The surface this nanobody covers on 4a-hydroxytetrahydrobiopterin dehydratase from Bacillaceae comprises the start of the chain, the helix that follows, and a second helix near the C-terminus. All structures and binding effects here are computed, and none has been checked by experiment.

Target: MILTKEEVEANIQDSQGWELSGEKWITKTYHLPTFPKAIQFVNSVADLAELRDHHPHITIDHKNVTIALSTLDEGGLTQKDFESAHAYDETSKKFM

Starting nanobody: QVQLVESGGGLAQAGGSLRLSCAASGRTDSSSINAWFRQPPGKEREFVAAGNFRGGRTYYADSVKGRFTISRDNAKNTVYLQMNSLKPEDTAVYYCAAGRYFISFSAEGYDYWGQGTQVTVSS

In silico complex, binder last:
Amino acid sequence: MILTKEEVEANIQDSQGWELSGEKWITKTYHLPTFPKAIQFVNSVADLAELRDHHPHITIDHKNVTIALSTLDEGGLTQKDFESAHAYDETSKKFM
Amino acid sequence: QVQLVESGGGLAQAGGSLRLSCAASGRTDSSSINAWFRQPPGKEREFVAAGNFRGGRTYYADSVKGRFTISRDNAKNTVYLQMNSLKPEDTAVYYCAAGRYFISFSAEGYDYWGQGTQVTVSS
Repeated sequence: MILTKEEVEANIQDSQGWELSGEKWITKTYHLPTFPKAIQFVNSVADLAELRDHHPHITIDHKNVTIALSTLDEGGLTQKDFESAHAYDETSKKFM
Repeated sequence: QVQLVESGGGLAQAGGSLRLSCAASGRTDSSSINAWFRQPPGKEREFVAAGNFRGGRTYYADSVKGRFTISRDNAKNTVYLQMNSLKPEDTAVYYCAAGRYFISFSAEGYDYWGQGTQVTVSS
């Protein structure tokens, strides 16, 4: 279910480092200590995306990984995007 | 896997106070979002308050801002709704709800619910 503007604002405020990009995306860039750690993080994100049946856009620039989330088949941001953002934040701690 | 039990409802006079409690049990370590909803007589269930109790913020419906406070005692796994300056319009069945990591102002955003407790405010 598409989130209201108020719900998006509330959950962005509680999601450190995540930013709204346009109306339909949230994004965060993770700064890993090395390129191998960045790849390990991306592999962990991939596992979580499969488990949750919800997949992000991922950009890898050396040791910096940018994750973007949206629920495009519903036309915007949903609960799944913020739940995925939290899961990615938690797993990122393993690679820092 | 979370069980919620409300208490503290009852009769109050306009201008008075009540404190509702919501005791949580089960796998509560993965549930950091708590909310209160209410259903006034003849109306749909409506959002009252929500909080992210893993260092986040609290949010209130405009109709209760400044009068109601949501809080959580993590040691007791108990969520409270302190209701001050009560009005007859606050008369409703109050429900506590729990979610994992997402603040929602819609009942559909929560997986776990209590059975509800009646609050009646007379003039």

Numbering runs sequentially along each chain, without an antibody scheme. Substitutions are always in the binder, and each mutant is built on and compared with the incumbent, the best design so far. The starting nanobody has no reliable pose, so its contacts cannot be assigned.

The first mutant combines Tyr59 to Gln in CDR2 with Phe102 to Asp in CDR3. It ranks lower and is likewise unplaced. Both substitutions trade a ring for a polar group, but no contacts show which matters.

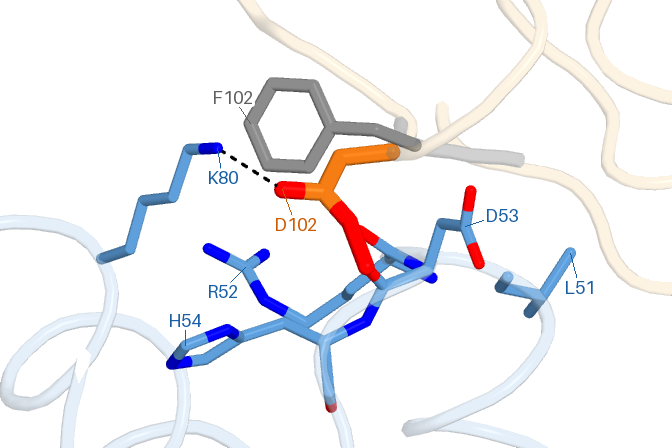
Phe102 to Asp near target Leu51, Arg52, Asp53, His54 and Lys80, with the old binder laid onto the new pose (old side chain gray, new orange, target residues blue). The close-ups each come from a single predicted structure, whose polar contacts are dashed; only those that persist from model to model count as bonds in the text.

Arg54 to Gly in CDR2 is paired with Ser106 to Ile in CDR3, removing a positive charge and a hydroxyl. Predicted binding is reduced, and with the pose still uncertain, the cause is unclear.

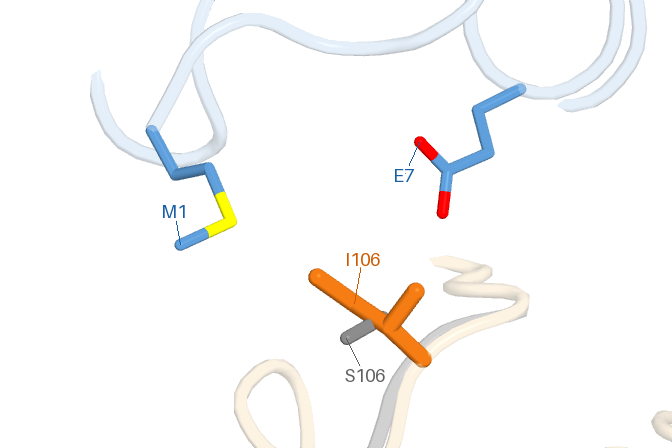
Ser106 to Ile, with target Met1 and Glu7.

Gly56 to Arg and Phe102 to Tyr add a charge to CDR2 and a ring hydroxyl to CDR3. Predicted binding is essentially unchanged. No dependable pose emerges, and the starting design stays.

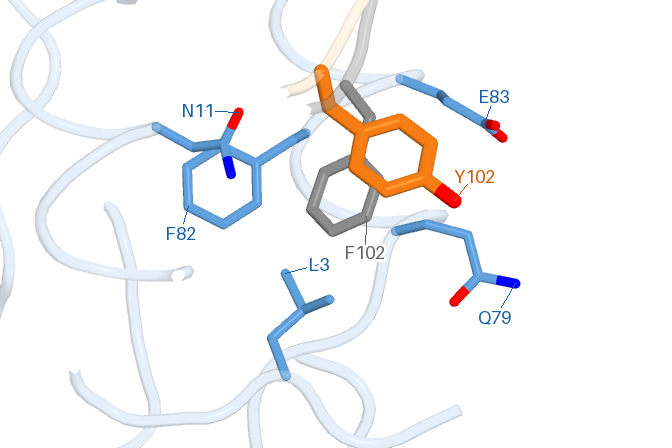
Phe102 to Tyr, with target Leu3, Asn11, Gln79, Phe82 and Glu83.

Ser104 to Glu and Phe105 to Pro alter adjacent CDR3 residues. This mutant ranks lower and remains unplaced. The added acid or proline's restricted backbone could be responsible.

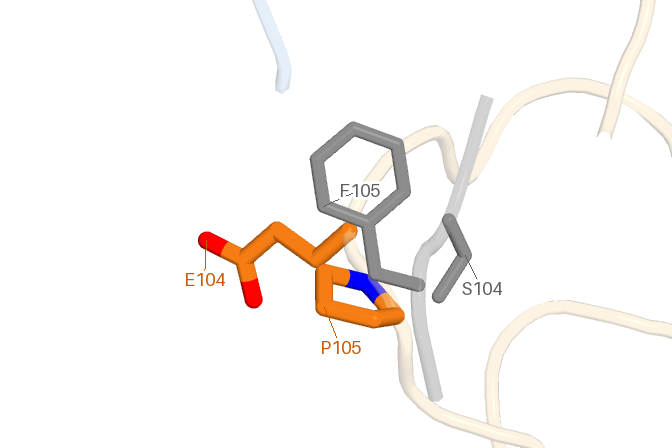
Ser104 to Glu and Phe105 to Pro, with the old binder laid onto the new pose and no target residue close enough to draw.

Phe102 to Ile is tried alone. The modelled interface improves, and the mutant becomes the incumbent. There is now a credible pose, with Ile102 against target Leu3, Asn11 and Gln79. A compact, branched hydrophobe probably fits between the helices better than a ring or an acid.

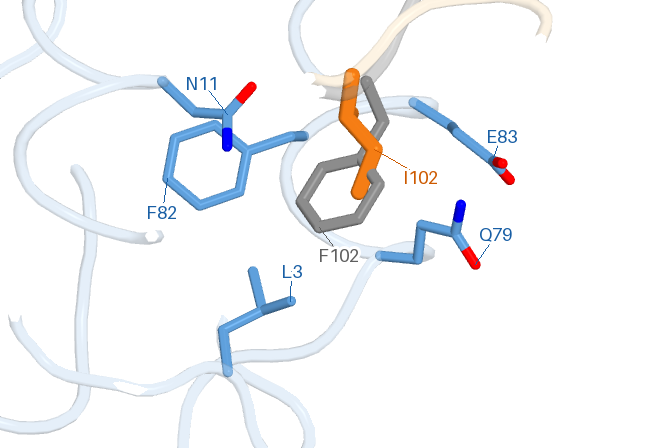
Phe102 to Ile, with target Leu3, Asn11, Gln79, Phe82 and Glu83.

Gly56 to Pro and Arg57 to Ile come together in CDR2. Gly56 grazes target Asp14, while Arg57 lies against Gln13, hydrogen-bonds to it, and makes a backbone hydrogen bond to Asp14. The modelled interface deteriorates sharply, losing its defined pose. Removing arginine's polar group or stiffening the loop may disrupt the hold on this end of the helix.

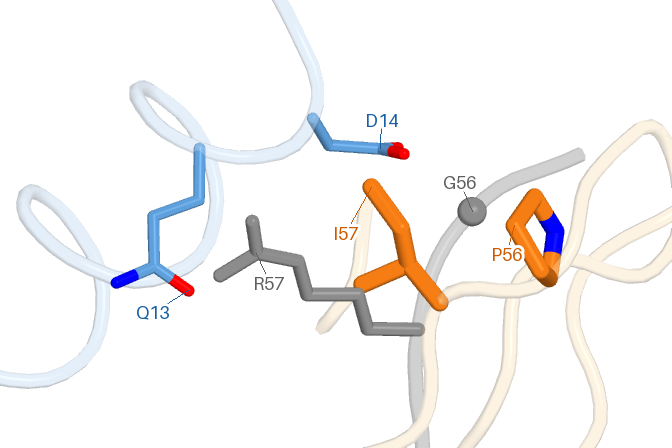
Gly56 to Pro and Arg57 to Ile, with target Gln13 and Asp14.

Tyr101 to Trp and Ile102 to Leu affect a tyrosine resting on target Glu83 and His86 and the isoleucine against Leu3, Asn11 and Gln79. By the model, this mutant is less likely to bind. Its placement becomes uncertain, perhaps because the larger ring or the shifted branch fits poorly.

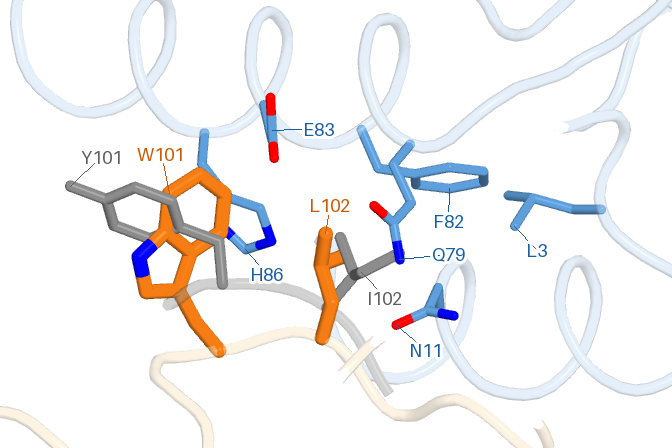
Tyr101 to Trp and Ile102 to Leu, with target Leu3, Asn11, Gln79, Phe82, Glu83 and His86.

Phe105 to Tyr modifies a residue that lies over target Glu6 and Glu7 and makes a backbone hydrogen bond to Glu7. The mutant ranks about level, so Phe105 stays. Tyrosine keeps the same contacts, and binder Tyr59 gains packing on Asp14. The extra hydroxyl appears tolerated but unneeded.

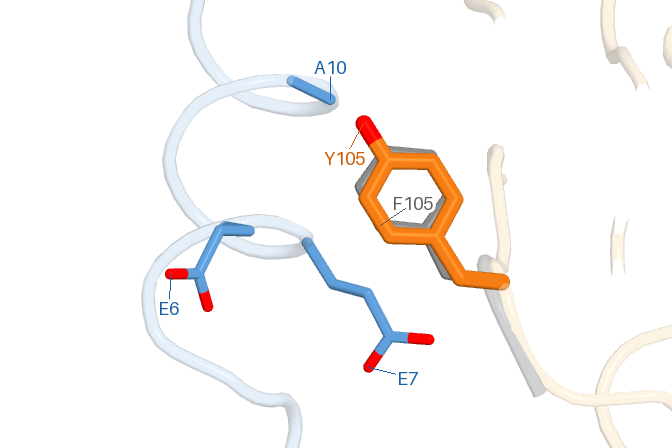
Phe105 to Tyr, with target Glu6, Glu7 and Ala10.

Asn52 to Ser shortens a CDR2 residue that only brushes target Asp14. Predicted binding is improved, and serine is kept. Ser52 hydrogen-bonds to Asp14 and binder Arg54 forms a salt bridge with it, while Arg57 and Tyr59 lose their hydrogen bonds there. Ile102 exchanges target Asn11 for Glu83, and Ile103 settles on Ala10. The benefit may come from this wider rearrangement.

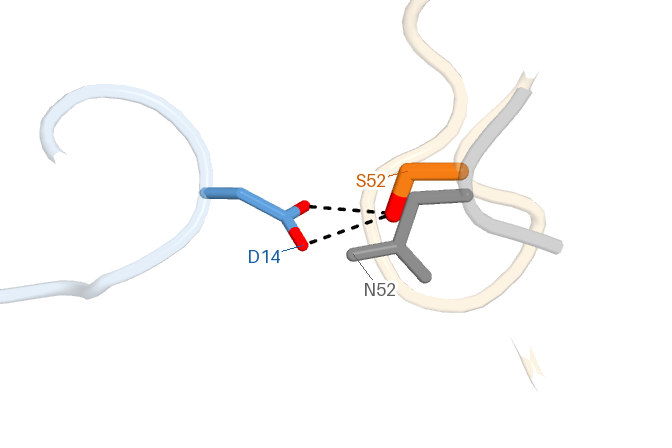
Asn52 to Ser, with target Asp14.

Tyr59 to Trp accompanies Phe105 to Val. Tyr59 rests on target Ala10 and hydrogen-bonds to its backbone, while Phe105 still covers Glu6 and Glu7. The mutant ranks far lower, with no trustworthy pose. Tryptophan lacks the hydroxyl and valine the broad ring, so either could loosen the fit along the helix.

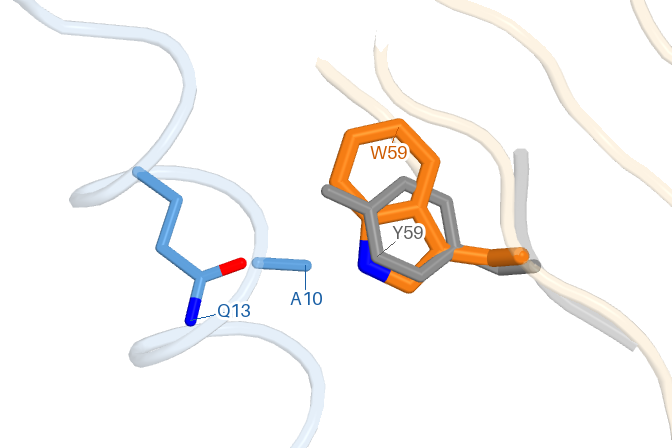
Tyr59 to Trp, with target Ala10 and Gln13.

Tyr101 to Arg and Ser104 to Arg replace a ring against target His86 and a hydroxyl bonded to Glu7. The modelled interface improves, and both arginines carry forward. Arg101 makes a backbone hydrogen bond to His86. Arg104 lies along Leu3 and Glu7, forms a salt bridge with Glu7 and hydrogen-bonds to Gln79. Positive charge plausibly complements this acidic surface, consistent with the lower rank of the Glu104 mutant, though neither arginine is tested alone.

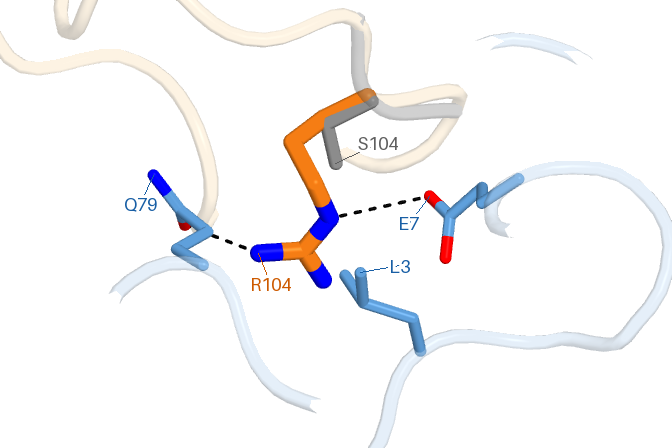
Ser104 to Arg, with target Leu3, Glu7 and Gln79.

Asp29 to Ser in CDR1 and Gly99 to Ala in CDR3 involve residues without persistent target contact. The mutant ranks higher and takes over. Neither new residue engages the target, but binder Phe53 and Arg54 gain backbone hydrogen bonds to Asp14, and Arg57 a salt bridge. Hydrogen bonds from Ser52 to Asp14, Tyr59 to Ala10 and Arg101 to His86 disappear. The effect seems indirect, perhaps through loop shape or reduced negative charge.

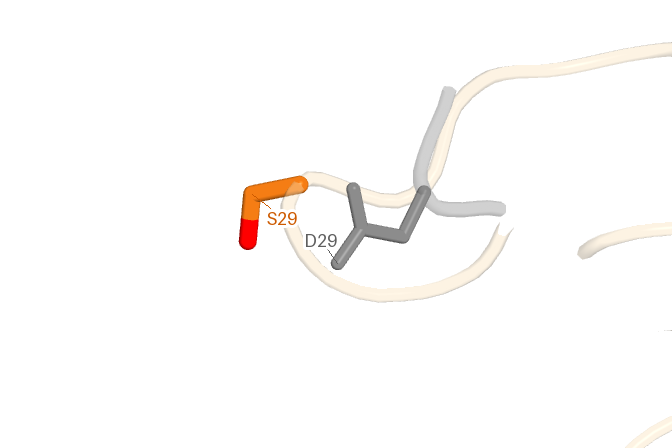
Asp29 to Ser, with no target residue close enough to draw.

Ile103 to Glu is combined with Glu108 to Arg in CDR3. Ile103 sits on target Ala10 and Asp14 and makes a backbone hydrogen bond to Asn11, while Glu108 touches Met1. Predicted binding is greatly reduced, and the pose is no longer dependable. A carboxylate beside Asp14 is a plausible cause, although the charge reversal at 108 may contribute.

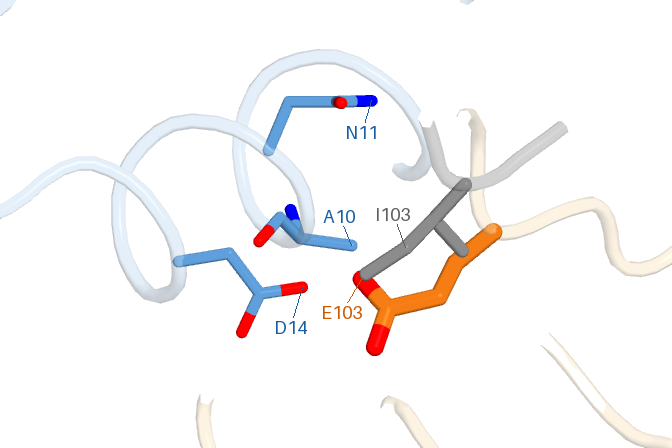
Ile103 to Glu, with target Ala10, Asn11 and Asp14.

Arg54 to Tyr and Ile103 to Ala change that same isoleucine and an arginine that contacts target Asp14 through packing and a backbone hydrogen bond. The model finds this mutant much less likely to bind and cannot place it reliably. Both mutants at 103 give up hydrophobic bulk over Ala10, suggesting it matters, but losing the charge at 54 could also be costly.

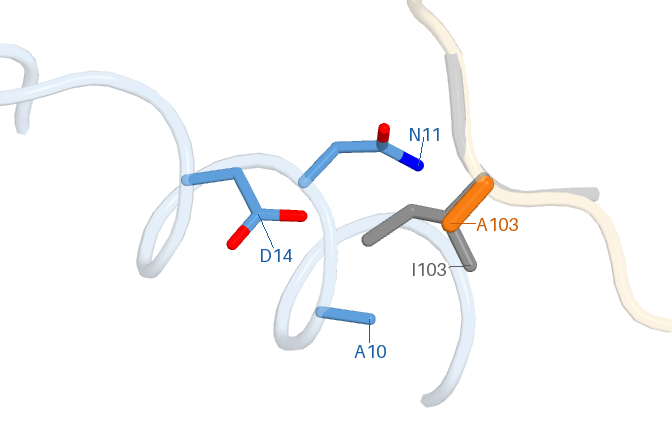
Ile103 to Ala, with target Ala10, Asn11 and Asp14.

Ser52 to Asn restores the original residue where serine now scarcely reaches target Asp14, and Gly55 to Ile adds a side chain at a CDR2 position with no lasting contact. Predicted binding is improved, and both are retained. Asn52 hydrogen-bonds to Asp14, and Ile55 lies against Gln13 and Asp14. Binder Arg54 and Arg101 gain salt bridges to Asp14, and Ile102 regains Glu83. Backbone hydrogen bonds from Phe53 and Arg54 to Asp14 are lost, as is Arg57's bond to the Gln13 backbone. Fuller enclosure of Asp14 may explain the gain, and the preference at 52 seems to depend on its neighbors.

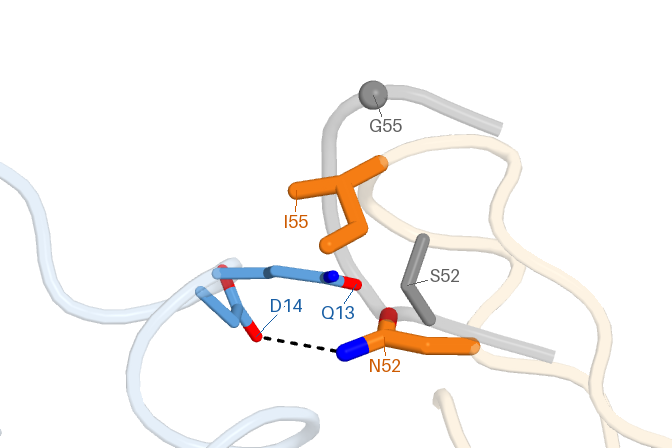
Ser52 to Asn and Gly55 to Ile, with target Gln13 and Asp14.

Arg100 to Gly and Asp111 to Ala remove opposite charges from CDR3, neither in steady contact with the target. The mutant ranks higher and becomes the incumbent. The new residues also stay clear of the target, so contacts do not explain the result.

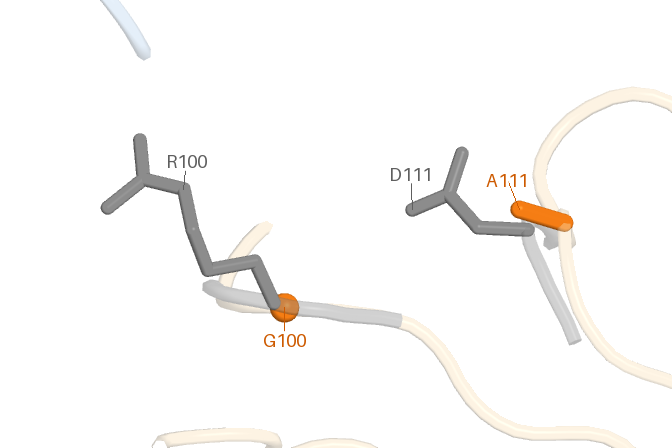
Arg100 to Gly and Asp111 to Ala, with no target residue close enough to draw.

This design is the best overall, ranking far above the start with a confidently modelled interface. It carries Ser29, Ile55, Ala99, Gly100, Arg101, Ile102, Arg104 and Ala111, with Asn52 restored.

Final nanobody: QVQLVESGGGLAQAGGSLRLSCAASGRTSSSSINAWFRQPPGKEREFVAAGNFRIGRTYYADSVKGRFTISRDNAKNTVYLQMNSLKPEDTAVYYCAAAGRIIRFSAEGYAYWGQGTQVTVSS

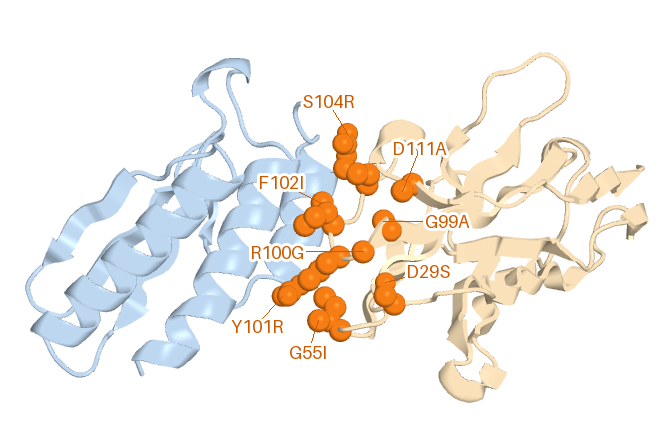
The whole final complex, with the target pale blue, the binder pale orange and side chains that differ from the start as orange spheres.

The predictions favor a binder that meets this target's acids with positive charges and hydrogen-bond donors: Arg104 at target Glu7, and Arg54, Arg101 and a small polar residue at 52 around Asp14. They also favor branched hydrophobes, with Ile102 against target Gln79, Phe82 and Glu83, Ile103 over Ala10, and Ile55 beside Gln13 and Asp14. Position 105 suits Phe or Tyr over Glu6 and Glu7, while binder Tyr59 covers Ala10 and bonds to Gln13, and Glu108 rests on Met1. The model disfavors mutants with acids at 102 to 104, proline at 56 or 105, tryptophan at 59 or 101, smaller side chains at 103 or 105, or no arginine at 54 or 57. Each of these cautions comes from paired substitutions, so individual blame remains uncertain.